Editing an antibody Fv against an Lrp family transcriptional regulator

The target is a DNA-binding Lrp family transcriptional regulator from Pseudomonadota.

Target sequence, possibly a single domain: MQAIFVQFKCRPGRAYAVADALVEGVEEISEVYSTSGQYDLLAKFYLAPDRDIGHFVTERLQTLDGVSDTFTTVAFKAFGRG

Starting Fv, numbered sequentially along each chain: VH: QVQLVQSGAEVKKPGASVKVSCKASGYDFTRRIMHWVRQAPGQGLEWIGKIYPKFGTAHFNQKFEDRATLTVDRSTSTVYMELSSLRSEDTAVYYCAKNLLGSLEYWGQGTTVTVSS VL: DIQMTQSPSSLSASVGDRVTITCRTSGNVDVVIAWYQQKPGKAPKLLIYNTDNLGDAVPSRFSGSGSGTDYTLTISSLQPEDFATYYCQHYYGIPYTFGGGTKVEIK

Computed backbone of the complex, before any changes:
């Protein structure tokens, strides 16, 4: 399994609703947090090693109601608690 | 078919705690958020909080955050709602309900909690 | 917290009448409104979610509309089994809150 981290910018007032939709609708999710700063949520996903990350983000994440933007970080090597 | 079956009625004294169970069947229990709502006699509905069974984490109406606890046993598909430091105004029917996009799609039959001295 | 003001608090109508119940919110809830039907001694039943989507097995005589702070539940032709109390609810953010209810009595 490969890990990706996605930050979500949500329309005002929609962050908790987006978090709920992520948990219910995206089984690959392992963690989700509300965050301060430029983005409103940070989520971690585990994907199969051959999974198309771009397709996953665009088709499963960016289509959620209340999401205005995403930023994806692909994780390659864990140096600790992975 | 979705079912939410709640534990039976409780009679408690002020200052005690109550723990109500809600057993789910007929859907993917771990993927669906579960809510708790109460209704005092002759009154409207009041949202208590929700739990994410996948993670075991919960969010609450601020009113209850000090006194309410939601927990999950994934092996039995059961959520527990505990309310501590009970007062007479906590007398109500307590419902669990399955989430649908933030709305409350399917409801348990309700559990009457009576708090009296 | 967003407050829900529901009106009327009660009404009486005849079978076949068109019934309209309104819910006004203290802030914009971005169409995330549900309507519930509750009969005495029973749990509420979801009728409408996201303003205008019918719940499971809900008859088509029930409909919802609205936007911003003003939302409406309509029963197009009242039936004897529609005797109940109706509640609106928002789920725009926590806490979720409910309207005070509308009791519908059938003459």
């Amino acid at each position: 399994m490969q890990a990706i981290f996605v930050q979500f910018k949500c329309r005002p007032g929609r962050a908790y609703a987006v978090a709920d939709a992520l948990v219910e609708g995206v089984e690959e999710i392992s963690e989700v947090y509300s965050t301060s700063g430029q983005y409103d949520l940070l989520a971690k996903f585990y994907l199969a090693p051959d999974r198309d990350i771009g397709h996953f983000v665009t088709e499963r994440l960016q289509t959620l109601d209340g999401v205005s933007d995403t930023f994806t970080t692909v994780a390659f090597k864990a140096f600790g608690r992975g | 078919q979705v079912q939410l079956v709640q534990s039976g009625a409780e009679v408690k004294k002020p200052g005690a705690s109550v723990k109500v169970s809600c057993k789910a069947s007929g859907y993917d229990f771990t993927r669906r958020i579960m809510h708790w709502v109460r209704q005092a006699p002759g009154q409207g509905l009041e949202w208590i909080g929700k739990i994410y069974p996948k993670f075991g984490t919960a969010h609450f109406n601020q009113k209850f955050e000090d006194r309410a606890t939601l927990t999950v046993d994934r092996s039995t598909s059961t959520v527990y709602m505990e309310l501590s430091s009970l007062r007479s105004e906590d007398t109500a029917v307590y419902y669990c309900a399955k989430n649908l996009l933030g709305s409350l799609e399917y409801w348990g039959q309700g559990t009457t909690v009576t708090v009296s001295s | 917290d967003i407050q829900m003001t529901q009106s009327p608090s009660s009404l009486s109508a005849s079978v076949g009448d068109r019934v309209t119940i309104t819910c006004r919110t203290s802030g914009n809830v971005d169409v995330v409104i549900a309507w519930y039907q509750q009969k005495p001694g029973k749990a509420p039943k979801l009728l409408i979610y996201n303003t205008d989507n019918l719940g499971d097995a809900v008859p088509s005589r029930f409909s919802g509309s609205g936007s911003g702070t003003d939302y409406t539940l309509t029963i197009s032709s009242l039936q004897p089994e529609d005797f109940a109390t109706y509640y609106c609810q928002h789920y725009y953010g926590i806490p979720y809150t409910f309207g005070g209810g509308t009791k519908v009595e059938i003459k």

All structures and binding changes here come from computationally predicted interfaces, not from measurements.

The first mutant is heavy R31N + heavy K50E + heavy Y52W + light Y96K. Initially, heavy R31 hydrogen-bonds to the backbone of target E24, and heavy K50 forms a salt bridge with target D20. Heavy Y52 hydrogen-bonds to that aspartate and rests against it and target V23, while light Y96 only grazes it. The mutant ranks far worse than the start and cannot be placed reliably. A likely contributor is heavy E50, which puts an acid where the target's aspartate had a positive partner.

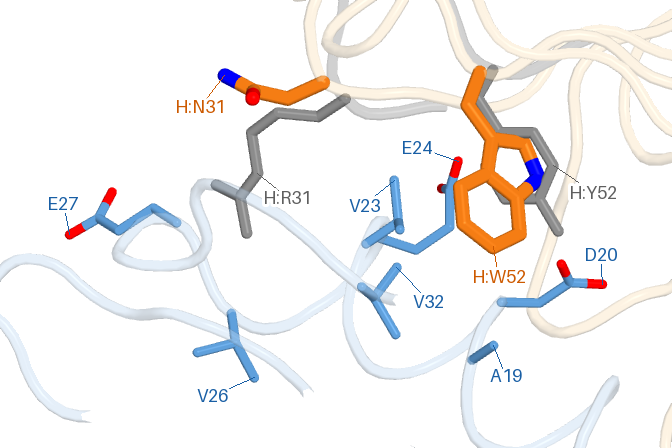
Heavy Y52W + heavy R31N, with old side chains in gray, new ones in orange and target residues, including D20, V23 and E24, in blue. Each close-up shows one of several predicted models, with close polar atoms joined by dashes; the text counts only contacts that most of the models share.

Next, again from the start, comes heavy R32K + heavy L101E. Heavy R32 meets target E24 through a salt bridge and a hydrogen bond to its backbone; heavy L101 has no lasting contact. Predicted affinity increases, and both edits carry forward. Heavy K32 keeps the salt bridge and trades the hydrogen bond for packing against target E24, while heavy E101 stays unengaged. Lysine may fit this glutamate more snugly, though either edit could be responsible.

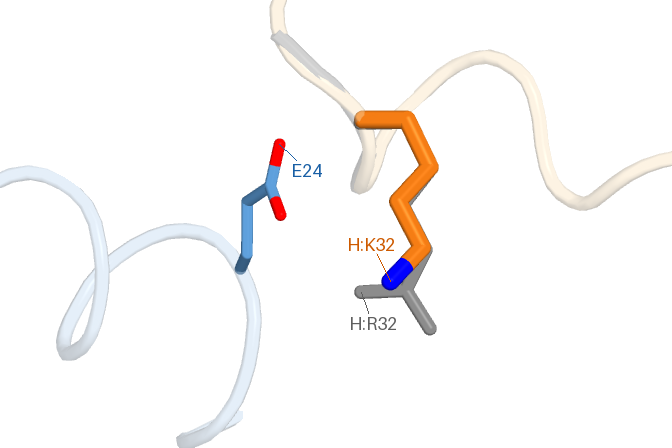
Heavy R32K beside target E24.

Heavy K50R + heavy N99L changes the lysine paired with target D20 and an asparagine that hydrogen-bonds to and lies against target E24. Predicted binding is much weaker than for the best design so far, and no dependable arrangement emerges. Leucine's side chain cannot hydrogen-bond to a carboxylate, and arginine, although still positive, may be too bulky here.

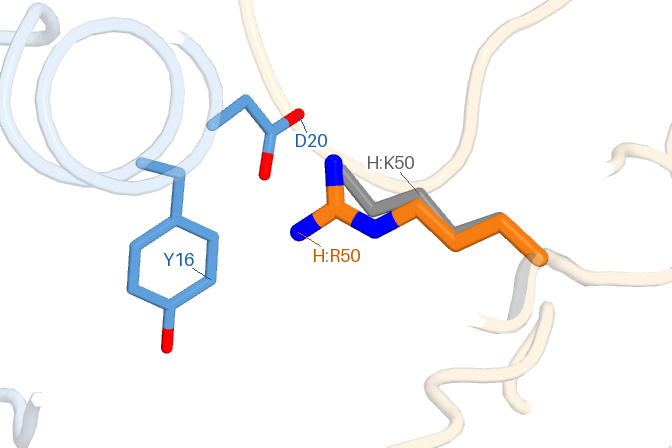
Heavy K50R overlaid on the earlier design's pose, with target Y16 and D20.

Now take heavy R31K + heavy I33P + light D30N + light Y96W. Heavy R31 at this point reaches both the backbone of target E24 and the charge of target E27. Heavy I33 sits against target D20 and E24, hydrogen-bonding to the latter through its own backbone. Light D30 pairs with target R14, and light Y96 brushes target D20. This mutant scores far below the best design so far, and its contacts are uncertain. Proline lacks a backbone NH to donate and asparagine lacks aspartate's charge, so separate polar anchors may fail together.

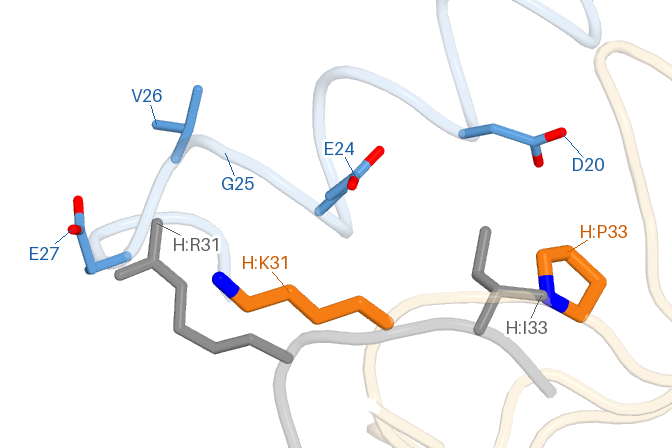
Heavy R31K + heavy I33P near target D20, E24 and E27.

In heavy Y52E + heavy F55Y, the old tyrosine contacts target D20 and V23, and the old phenylalanine leans on target V23 and S30. Predicted affinity decreases sharply. There is no trustworthy geometry to inspect, but glutamate plausibly sacrifices ring packing while repelling target D20. The effect of the added hydroxyl at heavy 55 cannot be separated out.

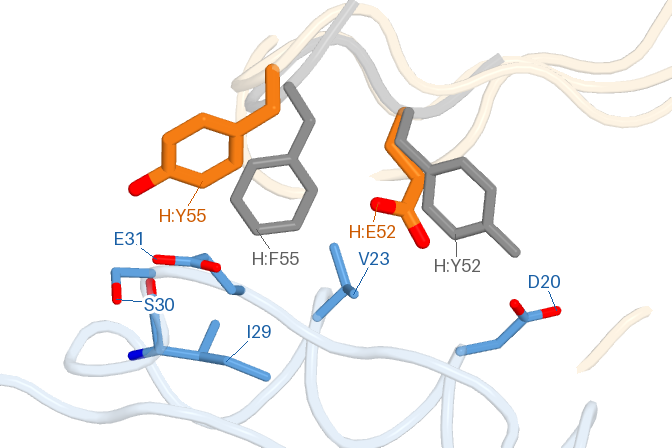
Heavy F55Y + heavy Y52E laid onto the earlier pose, with target D20, V23, I29 and S30.

Heavy Y52W + light Y96D replaces two tyrosines near target D20, the first hydrogen-bonded to it and the second hardly in contact. The modelled interface deteriorates greatly. Yet heavy W52 still hydrogen-bonds to target D20 and packs against target A19, V23 and V32, while light D96 makes no persistent contact. These contacts do not explain the drop, although a new negative charge near target D20 could be costly.

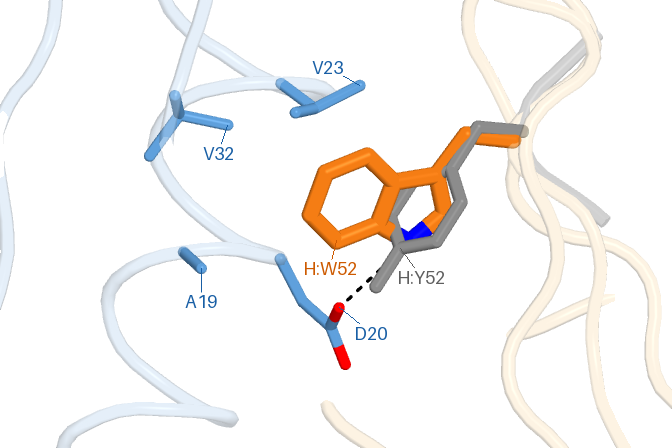
Heavy Y52W among target A19, D20, V23 and V32.

With heavy R31D + heavy Y52H, the edits fall on the arginine engaging target E24 and E27 and the tyrosine covering target D20 and V23. The pair ranks far worse, leaving the binding mode unresolved. Aspartate probably suits this acidic stretch poorly, and histidine may not reach as far as tyrosine's hydroxyl.

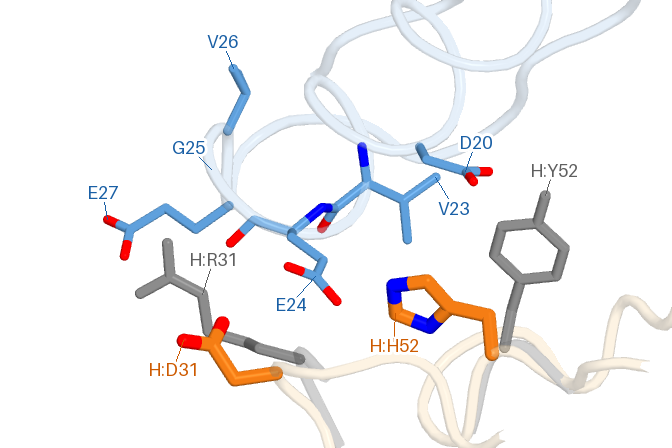
Heavy R31D + heavy Y52H superimposed on the earlier pose, with target D20, V23, E24 and E27.

Heavy R31Y + heavy F55S swaps that same arginine along with the phenylalanine lying on target V23 and S30. Predicted binding is far weaker, with no clear docking position. Serine would leave much of the ring's space empty, and tyrosine cannot form the salt bridge to target E27; either loss could matter.

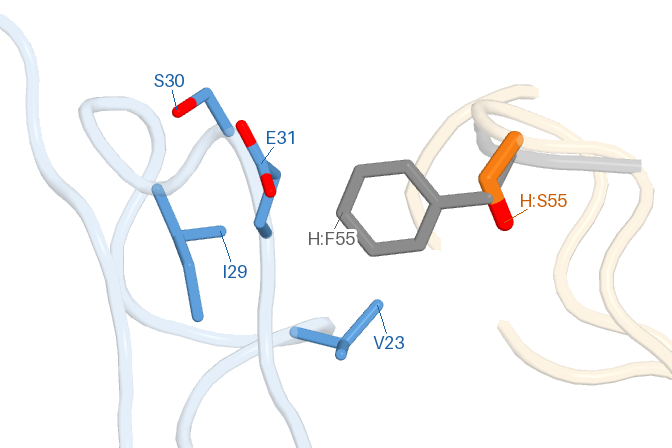
Heavy F55S placed on the earlier pose, with target V23, I29, S30 and E31.

On the other chain, consider light V32D + light Y92F. Light V32 has no stable contact, whereas light Y92 hydrogen-bonds to the backbone of target P12 and rests on target G13. The mutant scores above the best design so far and replaces it. Light D32 now joins light D30 in salt-bridging target R14. Light F92 loses the hydrogen bond but packs against target G13 and R14. The extra charge pair is an appealing explanation, though neither edit is tested alone.

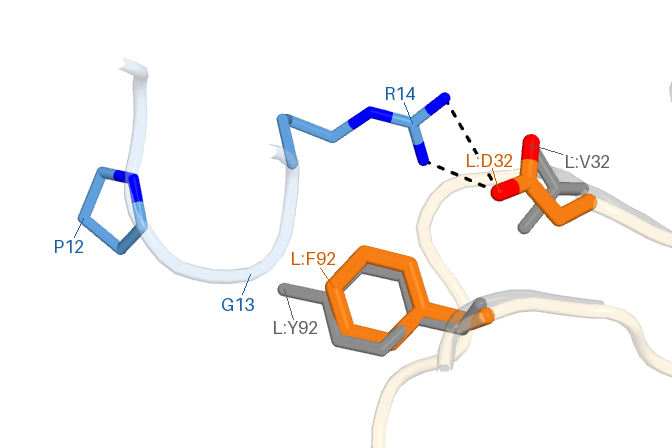
Light Y92F + light V32D with target P12, G13 and R14.

Heavy T57V + light I33L + light G55A + light P95T alters residues that make no consistent contact with the target. The modelled interface improves, and all four edits are kept. The new residues make none either, and heavy K54 loses some packing against target I29, so contacts do not account for the gain. An indirect effect on loop shape is possible.

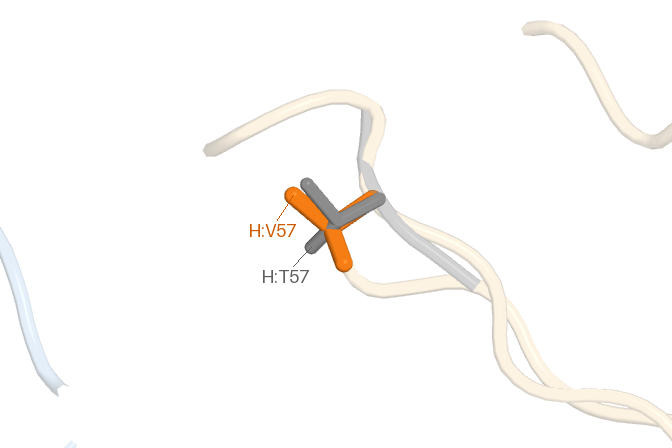
Heavy T57V, with no target residue close enough to draw.

The next combination is heavy K54E + light D30E + light D32W + light G93V. Heavy K54 hydrogen-bonds to the backbone of target E27 and I29, both light aspartates pair with target R14, and light G93 skims target Y16. Against the updated best design so far, predicted affinity decreases steeply. The complex is too uncertain to read, but glutamate cannot donate to backbone carbonyls as lysine does, and tryptophan removes a charged partner of target R14.

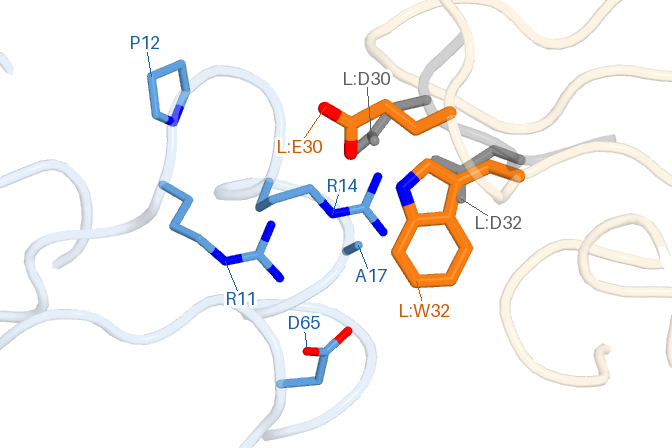
Light D30E + light D32W overlaid on the earlier pose, with target R11, P12, R14, A17 and D65.

Heavy Y52L + heavy K54R + heavy N99S + light G93K edits, respectively, the contacts with target D20 and V23, the bonds to the target E27 and I29 backbone, a hydrogen bond to target E24, and a glancing touch on target Y16. It scores far below the best design so far, without a credible placement. Leucine has no hydroxyl and serine is shorter than asparagine, so both target D20 and E24 may lose partners.

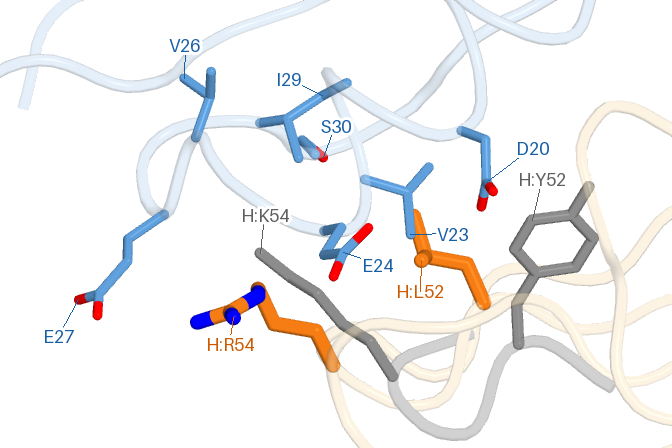
Heavy K54R + heavy Y52L near target D20, V23, E27 and I29.

In heavy I33T + heavy Y52N, both original residues press against the target helix, isoleucine at D20 and E24 and tyrosine at D20 and V23. Much weaker predicted binding follows. The new contacts cannot be assigned, but these smaller, polar side chains probably cover the helix less well.

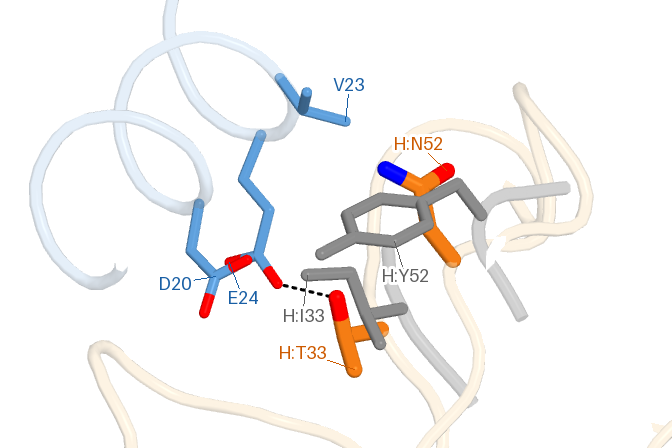
Heavy I33T + heavy Y52N with target D20, V23 and E24.

Heavy Y52H + heavy F55Q changes both rings around target V23. The tyrosine also bonds to target D20, and the phenylalanine now touches target I29 as well as S30. This mutant ranks far worse, and its orientation is unsettled. Losing hydrophobic coverage of that patch is a reasonable guess at the cause.

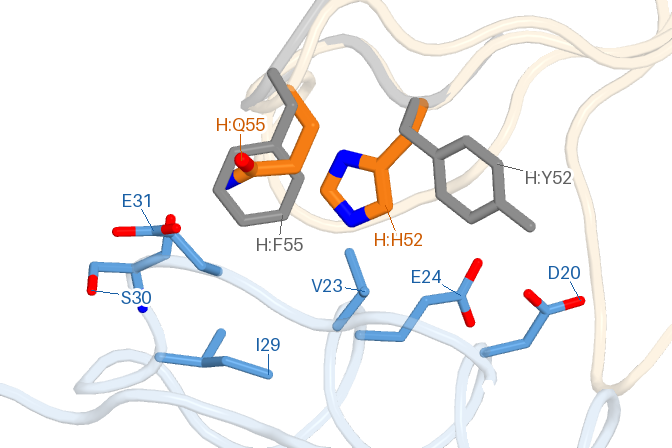
Heavy F55Q + heavy Y52H laid onto the earlier pose, with target D20, V23, I29 and S30.

Heavy K54M + heavy N99L + light D32F + light Y96F replaces, in order, the donor to the target E27 and I29 backbone, the donor to target E24, a salt-bridge partner of target R14, and a marginal neighbour of target D20. The decrease in predicted affinity is large, and no reliable complex forms. Each edit removes a polar group, which likely leaves the target's charges and carbonyls unsatisfied.

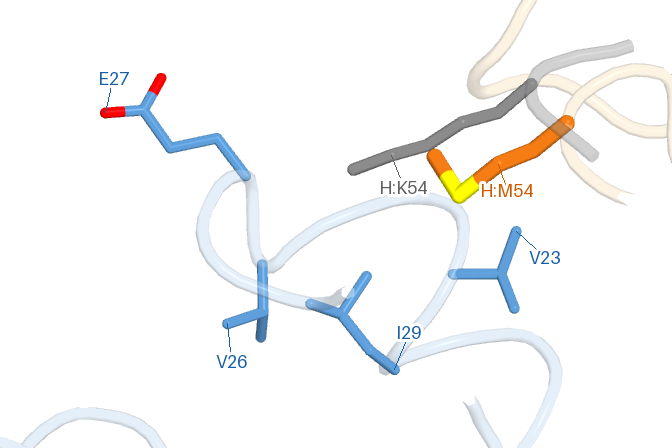
Heavy K54M with target V23, V26, E27 and I29.

The overall best design carries heavy R32K + heavy T57V + heavy L101E + light V32D + light I33L + light G55A + light Y92F + light P95T. It ranks far better than the start, and its interface is predicted with confidence.

Final sequence: VH: QVQLVQSGAEVKKPGASVKVSCKASGYDFTRKIMHWVRQAPGQGLEWIGKIYPKFGVAHFNQKFEDRATLTVDRSTSTVYMELSSLRSEDTAVYYCAKNLEGSLEYWGQGTTVTVSS VL: DIQMTQSPSSLSASVGDRVTITCRTSGNVDVDLAWYQQKPGKAPKLLIYNTDNLADAVPSRFSGSGSGTDYTLTISSLQPEDFATYYCQHYFGITYTFGGGTKVEIK

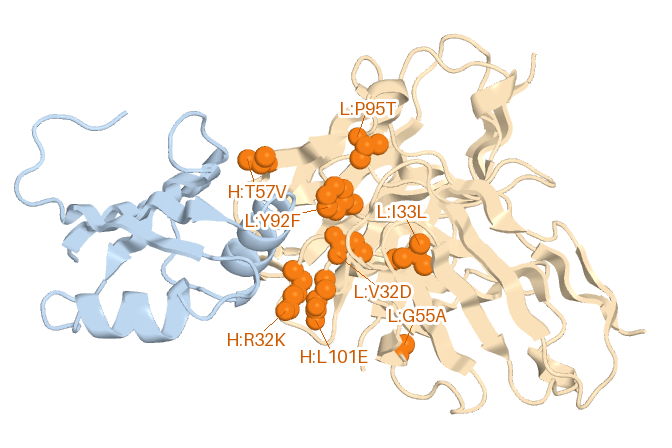
The whole final complex, with the target in pale blue, the binder in pale orange and side chains that differ from the start as orange spheres.

For this target, the predictions favor positive charges and hydrogen-bond donors around its acidic helix. Heavy K50 and Y52 serve target D20, while heavy K32, heavy N99 and the backbone of heavy I33 serve target E24. Long basic side chains also reach the target backbone, heavy R31 at E24 and G25 and heavy K54 at E27 and I29. Target R14 calls for the opposite charge, supplied by light D30 and D32.

The favored packing comes from hydrophobic and aromatic side chains: heavy I33 and Y52 on the helix, heavy F55 on target V23, I29 and S30, light F92 on target G13, and light I94 on target Y16. Because every mutant combines edits, individual preferences remain inferences. Still, the predictions argue against acids near target D20, E24 or E27, nonpolar replacements for the polar anchors, proline at heavy 33, and giving up the tyrosine at heavy 52 or the phenylalanine at heavy 55.